# Nanobody substitutions against a DHHA1 domain-containing protein

The nanobody covered a largely helical surface of its target, a DHHA1 domain-containing protein from Poales, where nonpolar side chains lay among charged ones and loops lined the edges. All structures were modelled, and every verdict on binding came from a computed assessment of the interface, not from measurement.

Target sequence: MWWCHQGLPIMVFSTDEASNKAVIYAGVPADAPNGFKVLDWLTPSIAPLKGKGGGGKNGLAQGQGSDASRVKEAMELATQIASMKLS

Starting nanobody: EVQLVESGGGLVQAGGSLRLSCVASGIDLGSNPMAWYRQPPGNERDWVATIYERATTYADSVKGRFTVSRDNAKNTLYLQMNSLEPEDTATYYCWDQTNEIWGQGTLVTVSS

Predicted structure:
Amino acid sequence: MWWCHQGLPIMVFSTDEASNKAVIYAGVPADAPNGFKVLDWLTPSIAPLKGKGGGGKNGLAQGQGSDASRVKEAMELATQIASMKLS
Amino acid sequence: EVQLVESGGGLVQAGGSLRLSCVASGIDLGSNPMAWYRQPPGNERDWVATIYERATTYADSVKGRFTVSRDNAKNTLYLQMNSLEPEDTATYYCWDQTNEIWGQGTLVTVSS
Repeated sequence: MWWCHQGLPIMVFSTDEASNKAVIYAGVPADAPNGFKVLDWLTPSIAPLKGKGGGGKNGLAQGQGSDASRVKEAMELATQIASMKLS
Repeated sequence: EVQLVESGGGLVQAGGSLRLSCVASGIDLGSNPMAWYRQPPGNERDWVATIYERATTYADSVKGRFTVSRDNAKNTLYLQMNSLEPEDTATYYCWDQTNEIWGQGTLVTVSS
């Protein structure tokens, strides 16, 4: 399931424990400050998932991870990166 | 060509410290997300820590004991490992997420 709140960046994690896989969707608004690019946010955030991201067009990106057990750590990193880029 | 070379591993007693280095060539590692992984004997590689710009995060098992950092002038990634435990025994790898390149690894053995 993918959605983006207007005016706020969002990252959504969908996991499948049986296959140990994660799918990640990210969106940033067009008016994000300081050139906040969605792929520059998604890609480092999903490193704990052994993740790989793609897209970035129109402020939308998606990624895949092969270690779904690290979602908490990925969310922590995503929060730090967003805080750095939005300030 | 992108190349990552780890060093600094060795044998250390429990409670000790080591600093691992990962020297990059062919890229400017300061602009890429970089990570440390480790592979305990007989197990798969497991994520340890990630650094991107000033953002860092760590696996729960190493928080408070390990610190990832980098020196952009030397194009080198570091992992400072303190309060080492026998469970930290593994081959440690640095990883460049952007290029999907691994180093060859450096072995850390923590003895009781």

Residues were numbered sequentially along each chain, not by an antibody scheme. Each mutant was built from and compared with the baseline, the best design up to that point. All substitutions were in the nanobody.

## 1. Y58R

Tyr58, in CDR2, only grazed the target's Glu73. Replacing it with arginine left predicted binding essentially unchanged, and the baseline stood. Arg58 remained just as peripheral, forming no salt bridge despite its complementary charge.

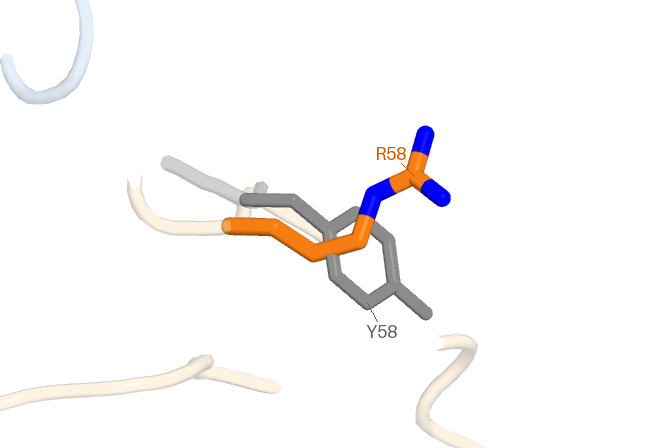
Close-up of Y58R, with the old side chain gray and the new one orange; target residues, blue in these close-ups, were too distant to be drawn here. Dashes in these pictures mark polar contacts in a single prediction; some don't hold up in repeat predictions, and the text doesn't count them.

## 2. Y58W

The same tyrosine, at the fringe of target Glu73, became tryptophan. The computed effect was neutral, so Tyr58 stayed. The larger ring hardly reached Glu73 either, suggesting that this position lay too far out to matter much.

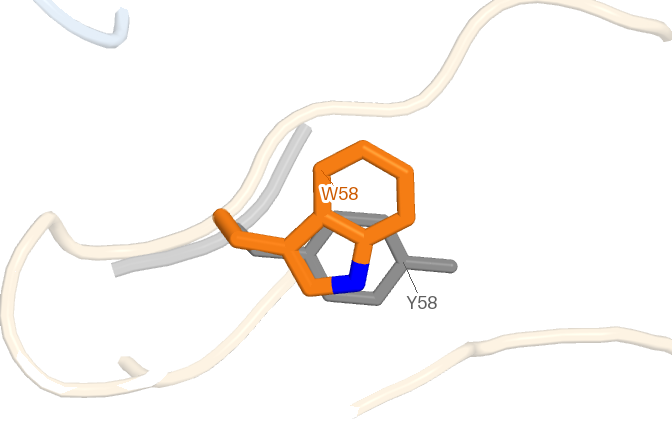
Close-up of Y58W, with no target residue near enough to be drawn.

## 3. P33M + T57K

Pro33 in CDR1 rested on target Pro44, while Thr57 in CDR2 hydrogen-bonded to target Glu76 and lay against Leu77. The double mutant was predicted to bind far more weakly and was discarded. It could not be placed reliably on the target. Either long side chain might have crowded a close contact, but their effects were not separated.

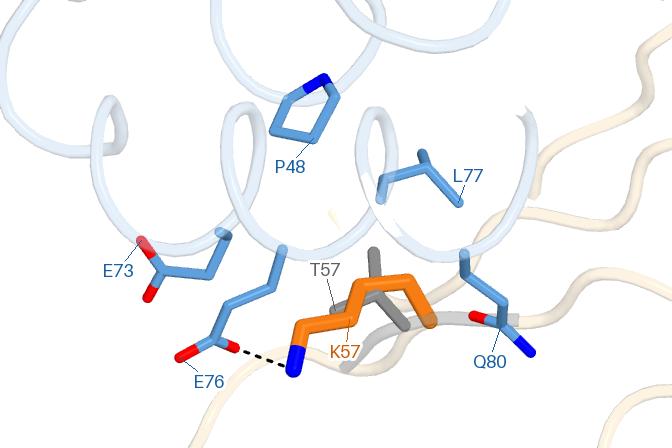
Close-up of T57K with target Pro48, Glu73, Glu76, Leu77 and Gln80.

## 4. T50V

Thr50 in CDR2 contacted target Leu77. The valine mutant performed about as well as the baseline in silico and was not adopted. Val50 added contact with target Pro48 and binder Thr57 reached Glu73, but binder Arg45 lost a backbone hydrogen bond to target Lys50. These changes may have cancelled out.

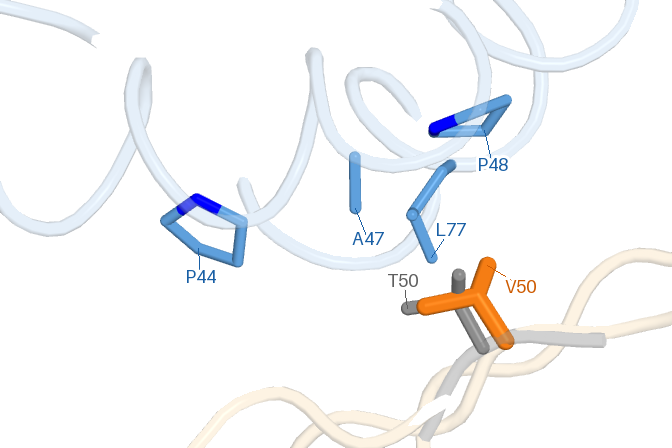
Close-up of T50V with target Pro44, Ala47, Pro48 and Leu77.

## 5. Q97L

Gln97 in CDR3 lay against target Thr43 and Ala47 and hydrogen-bonded to the Thr43 backbone. With leucine there, the nanobody was predicted to bind more tightly, and this mutant became the baseline. Leu97 kept the packing without the hydrogen bond, and binder Tyr52 gained contact with target Lys85. The methyl groups of Thr43 and Ala47 probably suited a nonpolar partner better than an amide.

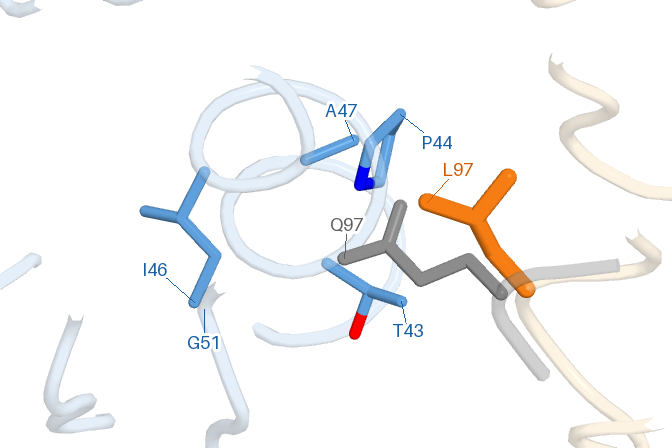
Close-up of Q97L with target Thr43, Pro44, Ile46, Ala47 and Gly51.

## 6. Y52I + R54I

In CDR2, Tyr52 spanned target Asp40, Pro44, Ile81 and Lys85, and Arg54 leaned on Met84. Changing both to isoleucine was computed to be strongly unfavorable, and the pair was rejected. No dependable binding pose emerged. The shorter, branched side chains may have lacked the necessary reach, although neither could be blamed individually.

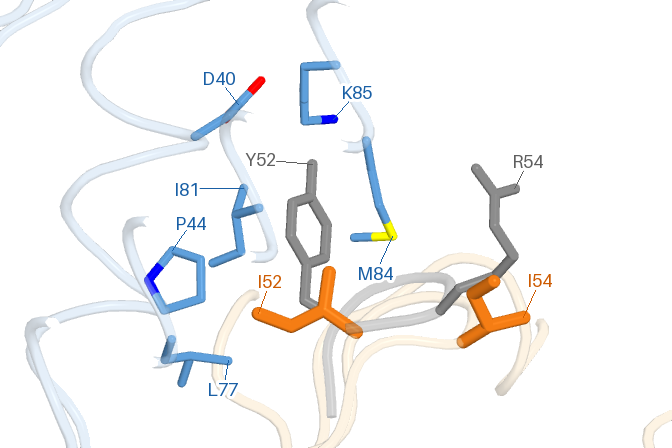
Close-up of Y52I + R54I with target Asp40, Pro44, Leu77, Ile81, Met84 and Lys85.

## 7. R54Y

Arg54, which lay against target Met84, was changed to tyrosine. The predicted effect was negative, so arginine was retained. Tyr54 merely brushed Gln80 and Met84. Arginine's long, flexible chain probably settled against the methionine more easily than a rigid ring could.

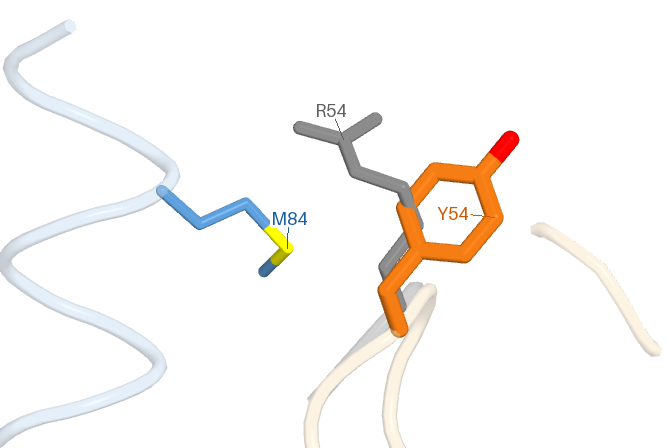
Close-up of R54Y with target Met84.

## 8. T50E

Glutamate replaced Thr50, the neighbor of target Leu77. This mutant outperformed the baseline in silico and succeeded it. Glu50 touched both Pro44 and Leu77, and binder Thr57 reached Glu73. Binder Leu97 shifted from Thr43 and Ala47 to Pro44, while Tyr37 lost its hydrogen bond to the target's Ala47 backbone.

The longer side chain may have helped by bridging the two target helices. No salt bridge appeared, so the contacts did not explain any benefit from its charge.

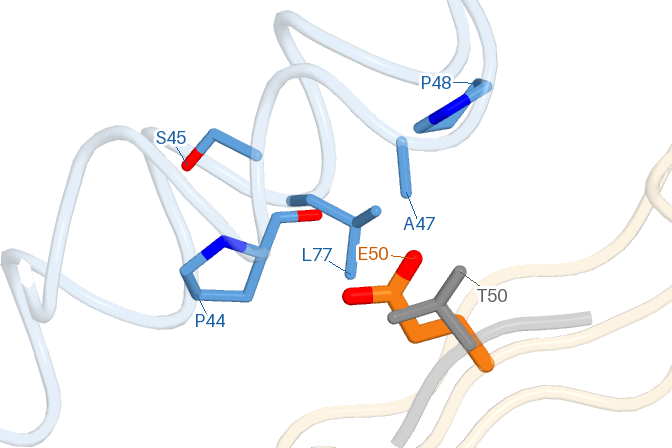
Close-up of T50E with target Pro44, Ser45, Ala47, Pro48 and Leu77.

## 9. A55V

Ala55 in CDR2 touched target Gln80. Valine at this position was computed to be favorable and was carried forward. Val55 reached Met84 as well as Gln80, although binder Thr56 lost its backbone hydrogen bond to Gln80. Better coverage of the nonpolar methionine likely outweighed that loss.

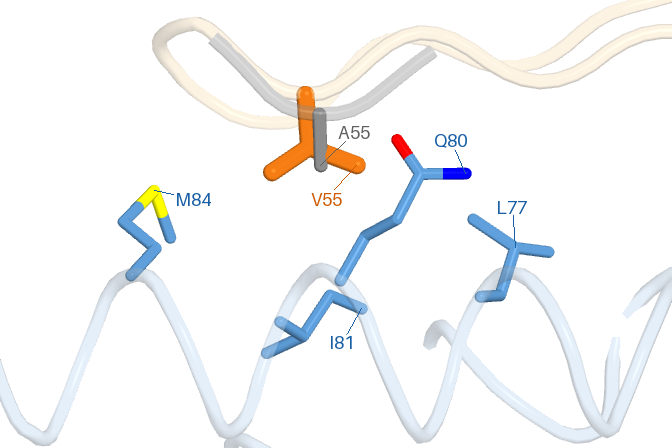
Close-up of A55V with target Leu77, Gln80, Ile81 and Met84.

## 10. E53D + T57V

Glu53 in CDR2 sat against target Met84, and Thr57 against Leu77. Together, the two substitutions had a positive predicted effect, and both entered the baseline. Asp53 kept the Met84 contact, while Val57 packed against Glu73, Glu76 and Leu77. Exchanging a hydroxyl for a methyl may have improved the fit along this helix, but neither substitution was tested alone.

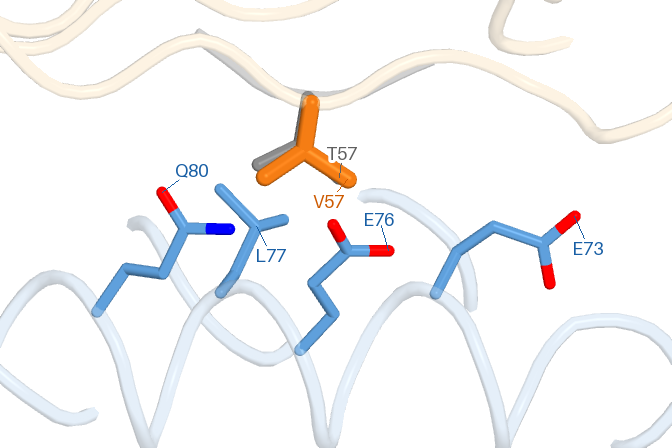
Close-up of T57V with target Glu73, Glu76, Leu77 and Gln80.

## 11. V57I + A59P

Val57 nestled among target Glu73, Glu76 and Leu77, whereas Ala59 in CDR2 had only glancing contact with Arg70 and Glu73. The double mutant underperformed badly in silico and was dropped. Its position on the target was uncertain. Isoleucine might have overfilled the site, or proline might have distorted the binder's backbone.

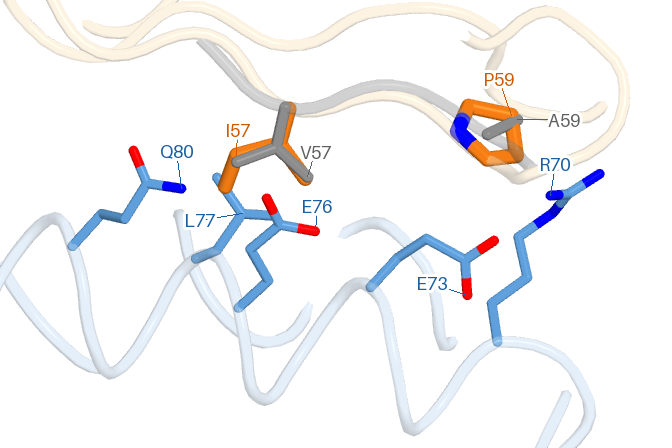
Close-up of V57I + A59P, laid onto the earlier design's pose, with target Arg70, Glu73, Glu76, Leu77 and Gln80.

## 12. V57Y

Tyrosine replaced Val57 in its site beside target Glu73, Glu76 and Leu77. Binding was predicted to be much weaker, and valine remained. Tyr57 kept those contacts and added Gln80, but the binder's framework lost Asp60's backbone hydrogen bond to Glu73 and Lys63's salt bridge with Glu76. The bulky ring probably pushed this part of the nanobody off the helix.

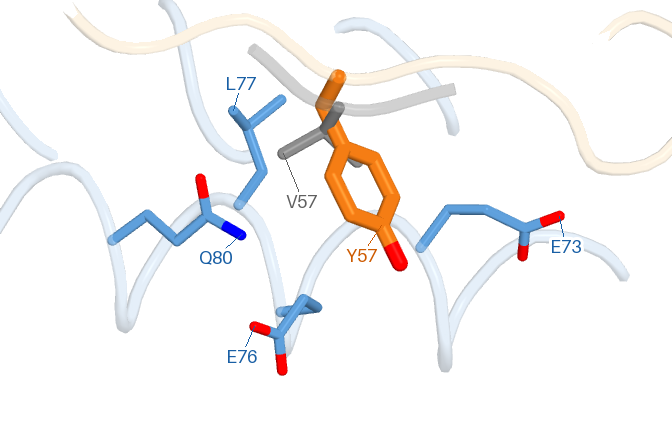
Close-up of V57Y with target Glu73, Glu76, Leu77 and Gln80.

## 13. Y52V + A59I

Tyr52 now covered target Pro44, Ile81, Met84 and Lys85 and hydrogen-bonded to Lys85, while Ala59 skimmed Arg70 and Glu73. The pair made little difference to predicted binding and was not kept. Val52 held only Pro44 and Ile81, and Ile59 packed against Arg70. Binder Trp47 traded Arg70 for Leu77, and binder Asp46 lost both its salt bridge with Arg70 and its proximity to the like-charged Asp67. Gains and losses may have balanced, but tyrosine was evidently not indispensable in this combination.

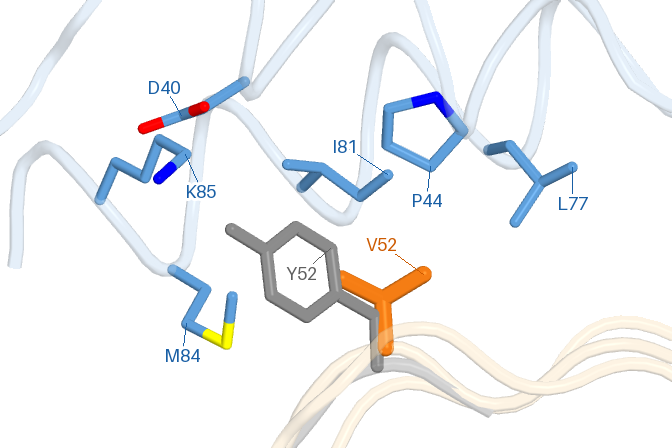
Close-up of Y52V with target Asp40, Pro44, Leu77, Ile81, Met84 and Lys85.

## 14. Y52F + V57A

These substitutions removed the hydroxyl of Tyr52, which hydrogen-bonded to target Lys85, and trimmed Val57, which touched Glu73, Glu76 and Leu77. The combination was computed to be unfavorable, leaving the baseline in place. Phe52 preserved the ring's packing but not the hydrogen bond, and Ala57 reached only Leu77. Either loss could have been responsible.

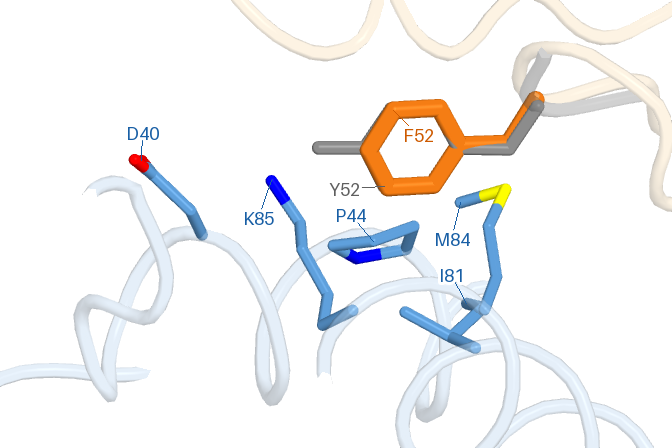
Close-up of Y52F with target Asp40, Pro44, Ile81, Met84 and Lys85.

## 15. L97R

Leu97, resting on target Pro44, was changed to arginine. The mutant was predicted to bind more weakly and was set aside. Arg97 touched Thr43 instead of Pro44. A charged group was probably a poor substitute for leucine on this uncharged patch.

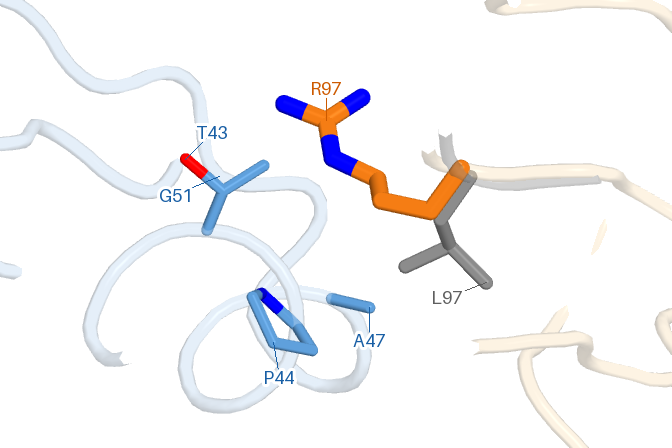
Close-up of L97R with target Thr43, Pro44, Ala47 and Gly51.

## 16. E50R + Y58W

Glu50 bridged target Pro44 and Leu77, while Tyr58 scarcely met Glu73. The predicted effect of replacing both was strongly negative, and the baseline was unchanged. Modelling gave no trustworthy pose. Because Y58W alone had been neutral on an earlier baseline, the likelier cause was Arg50, which added bulk and reversed the charge near the center of the interface.

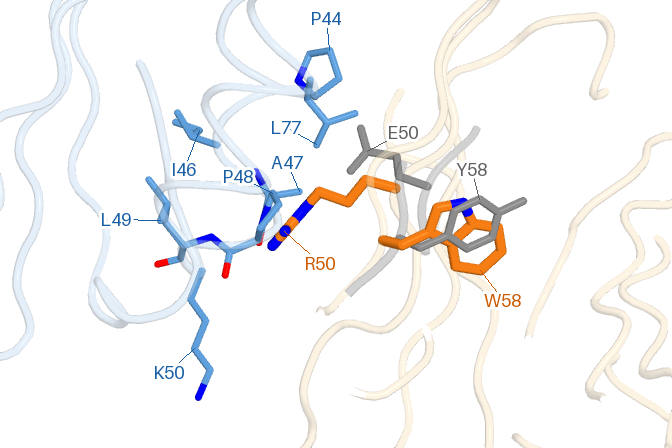
Close-up of E50R + Y58W, laid onto the earlier design's pose, with target Pro44, Ile46, Ala47, Pro48, Leu49, Lys50 and Leu77.

## 17. L97K

Lysine took the place of Leu97, which contacted target Pro44. This mutant underperformed by a wide margin in silico, so leucine was kept. Lys97 found no stable partner, binder Trp47 lost Ala47, and Glu50 lost Pro44. As with arginine, positive charge seemed ill-suited here, and the disturbance spread to other binder residues.

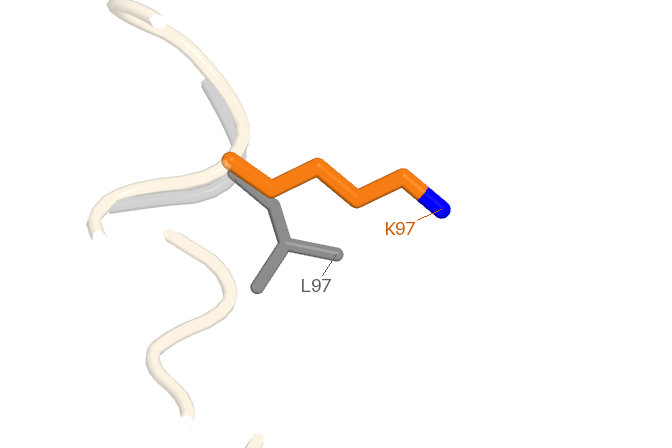
Close-up of L97K, with the old binder laid onto the new pose and no target residue near enough to be drawn.

## 18. P33T

Pro33, lying against target Pro44, became threonine. The substitution was computed to be unfavorable and was not adopted. Thr33 only grazed Pro44, binder Leu97 lost that contact, and binder Arg54 lost a hydrogen bond to target Ser87. Proline's compact, rigid ring probably both fitted Pro44 and helped position the neighboring loops.

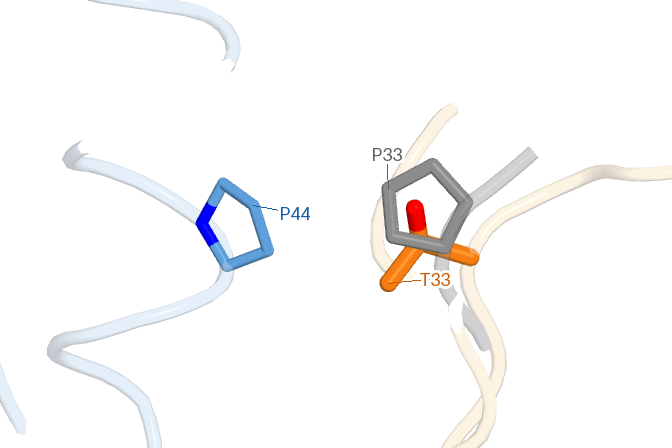
Close-up of P33T with target Pro44.

## Final design and the target's preferences

The best design was mutant 10, carrying T50E + E53D + A55V + T57V + Q97L. It was predicted to bind far more tightly than the starting nanobody, with a confidently modelled interface.

Final nanobody: EVQLVESGGGLVQAGGSLRLSCVASGIDLGSNPMAWYRQPPGNERDWVAEIYDRVTVYADSVKGRFTVSRDNAKNTLYLQMNSLEPEDTATYYCWDLTNEIWGQGTLVTVSS

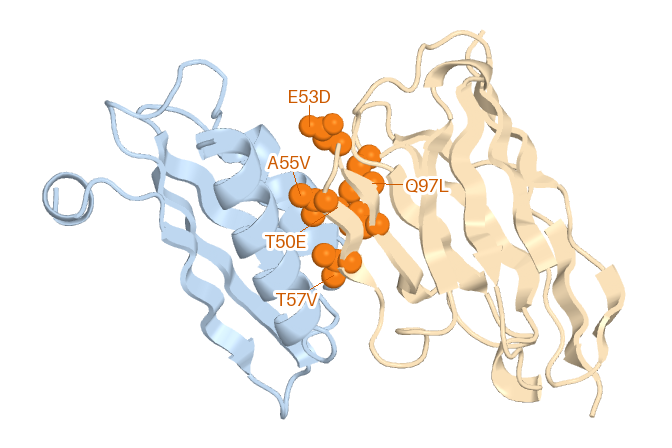
The whole final complex, with the target pale blue, the binder pale orange and side chains that differ from the start as orange spheres.

The predictions favored close packing across the two target helices. Around target Pro44, they favored the binder's rigid Pro33, nonpolar Leu97 and Glu50, which extended to Leu77. Along the other helix, they favored small, branched nonpolar side chains: Val55 against Gln80, Ile81 and Met84, and Val57, adopted together with Asp53, against Glu73, Glu76 and Leu77. Flexible Arg54 suited Met84 and Ser87. Tyr52 covered Pro44, Ile81, Met84 and Lys85, although valine was tolerated there alongside Ile59.

The framework also carried part of the modelled interface. Binder Trp47 covered target Ala47, Pro48, Arg70 and Glu73, while binder Glu44, Asp46 and Lys63 formed salt bridges with target Lys50, Arg70 and Glu76, respectively.

The predictions argued against positive charge at binder position 97 and probably at 50, tyrosine at 54 or 57, and replacing Pro33. Position 58 offered little. Overall, they favored side chains sized to fit their site without displacing the surrounding contacts.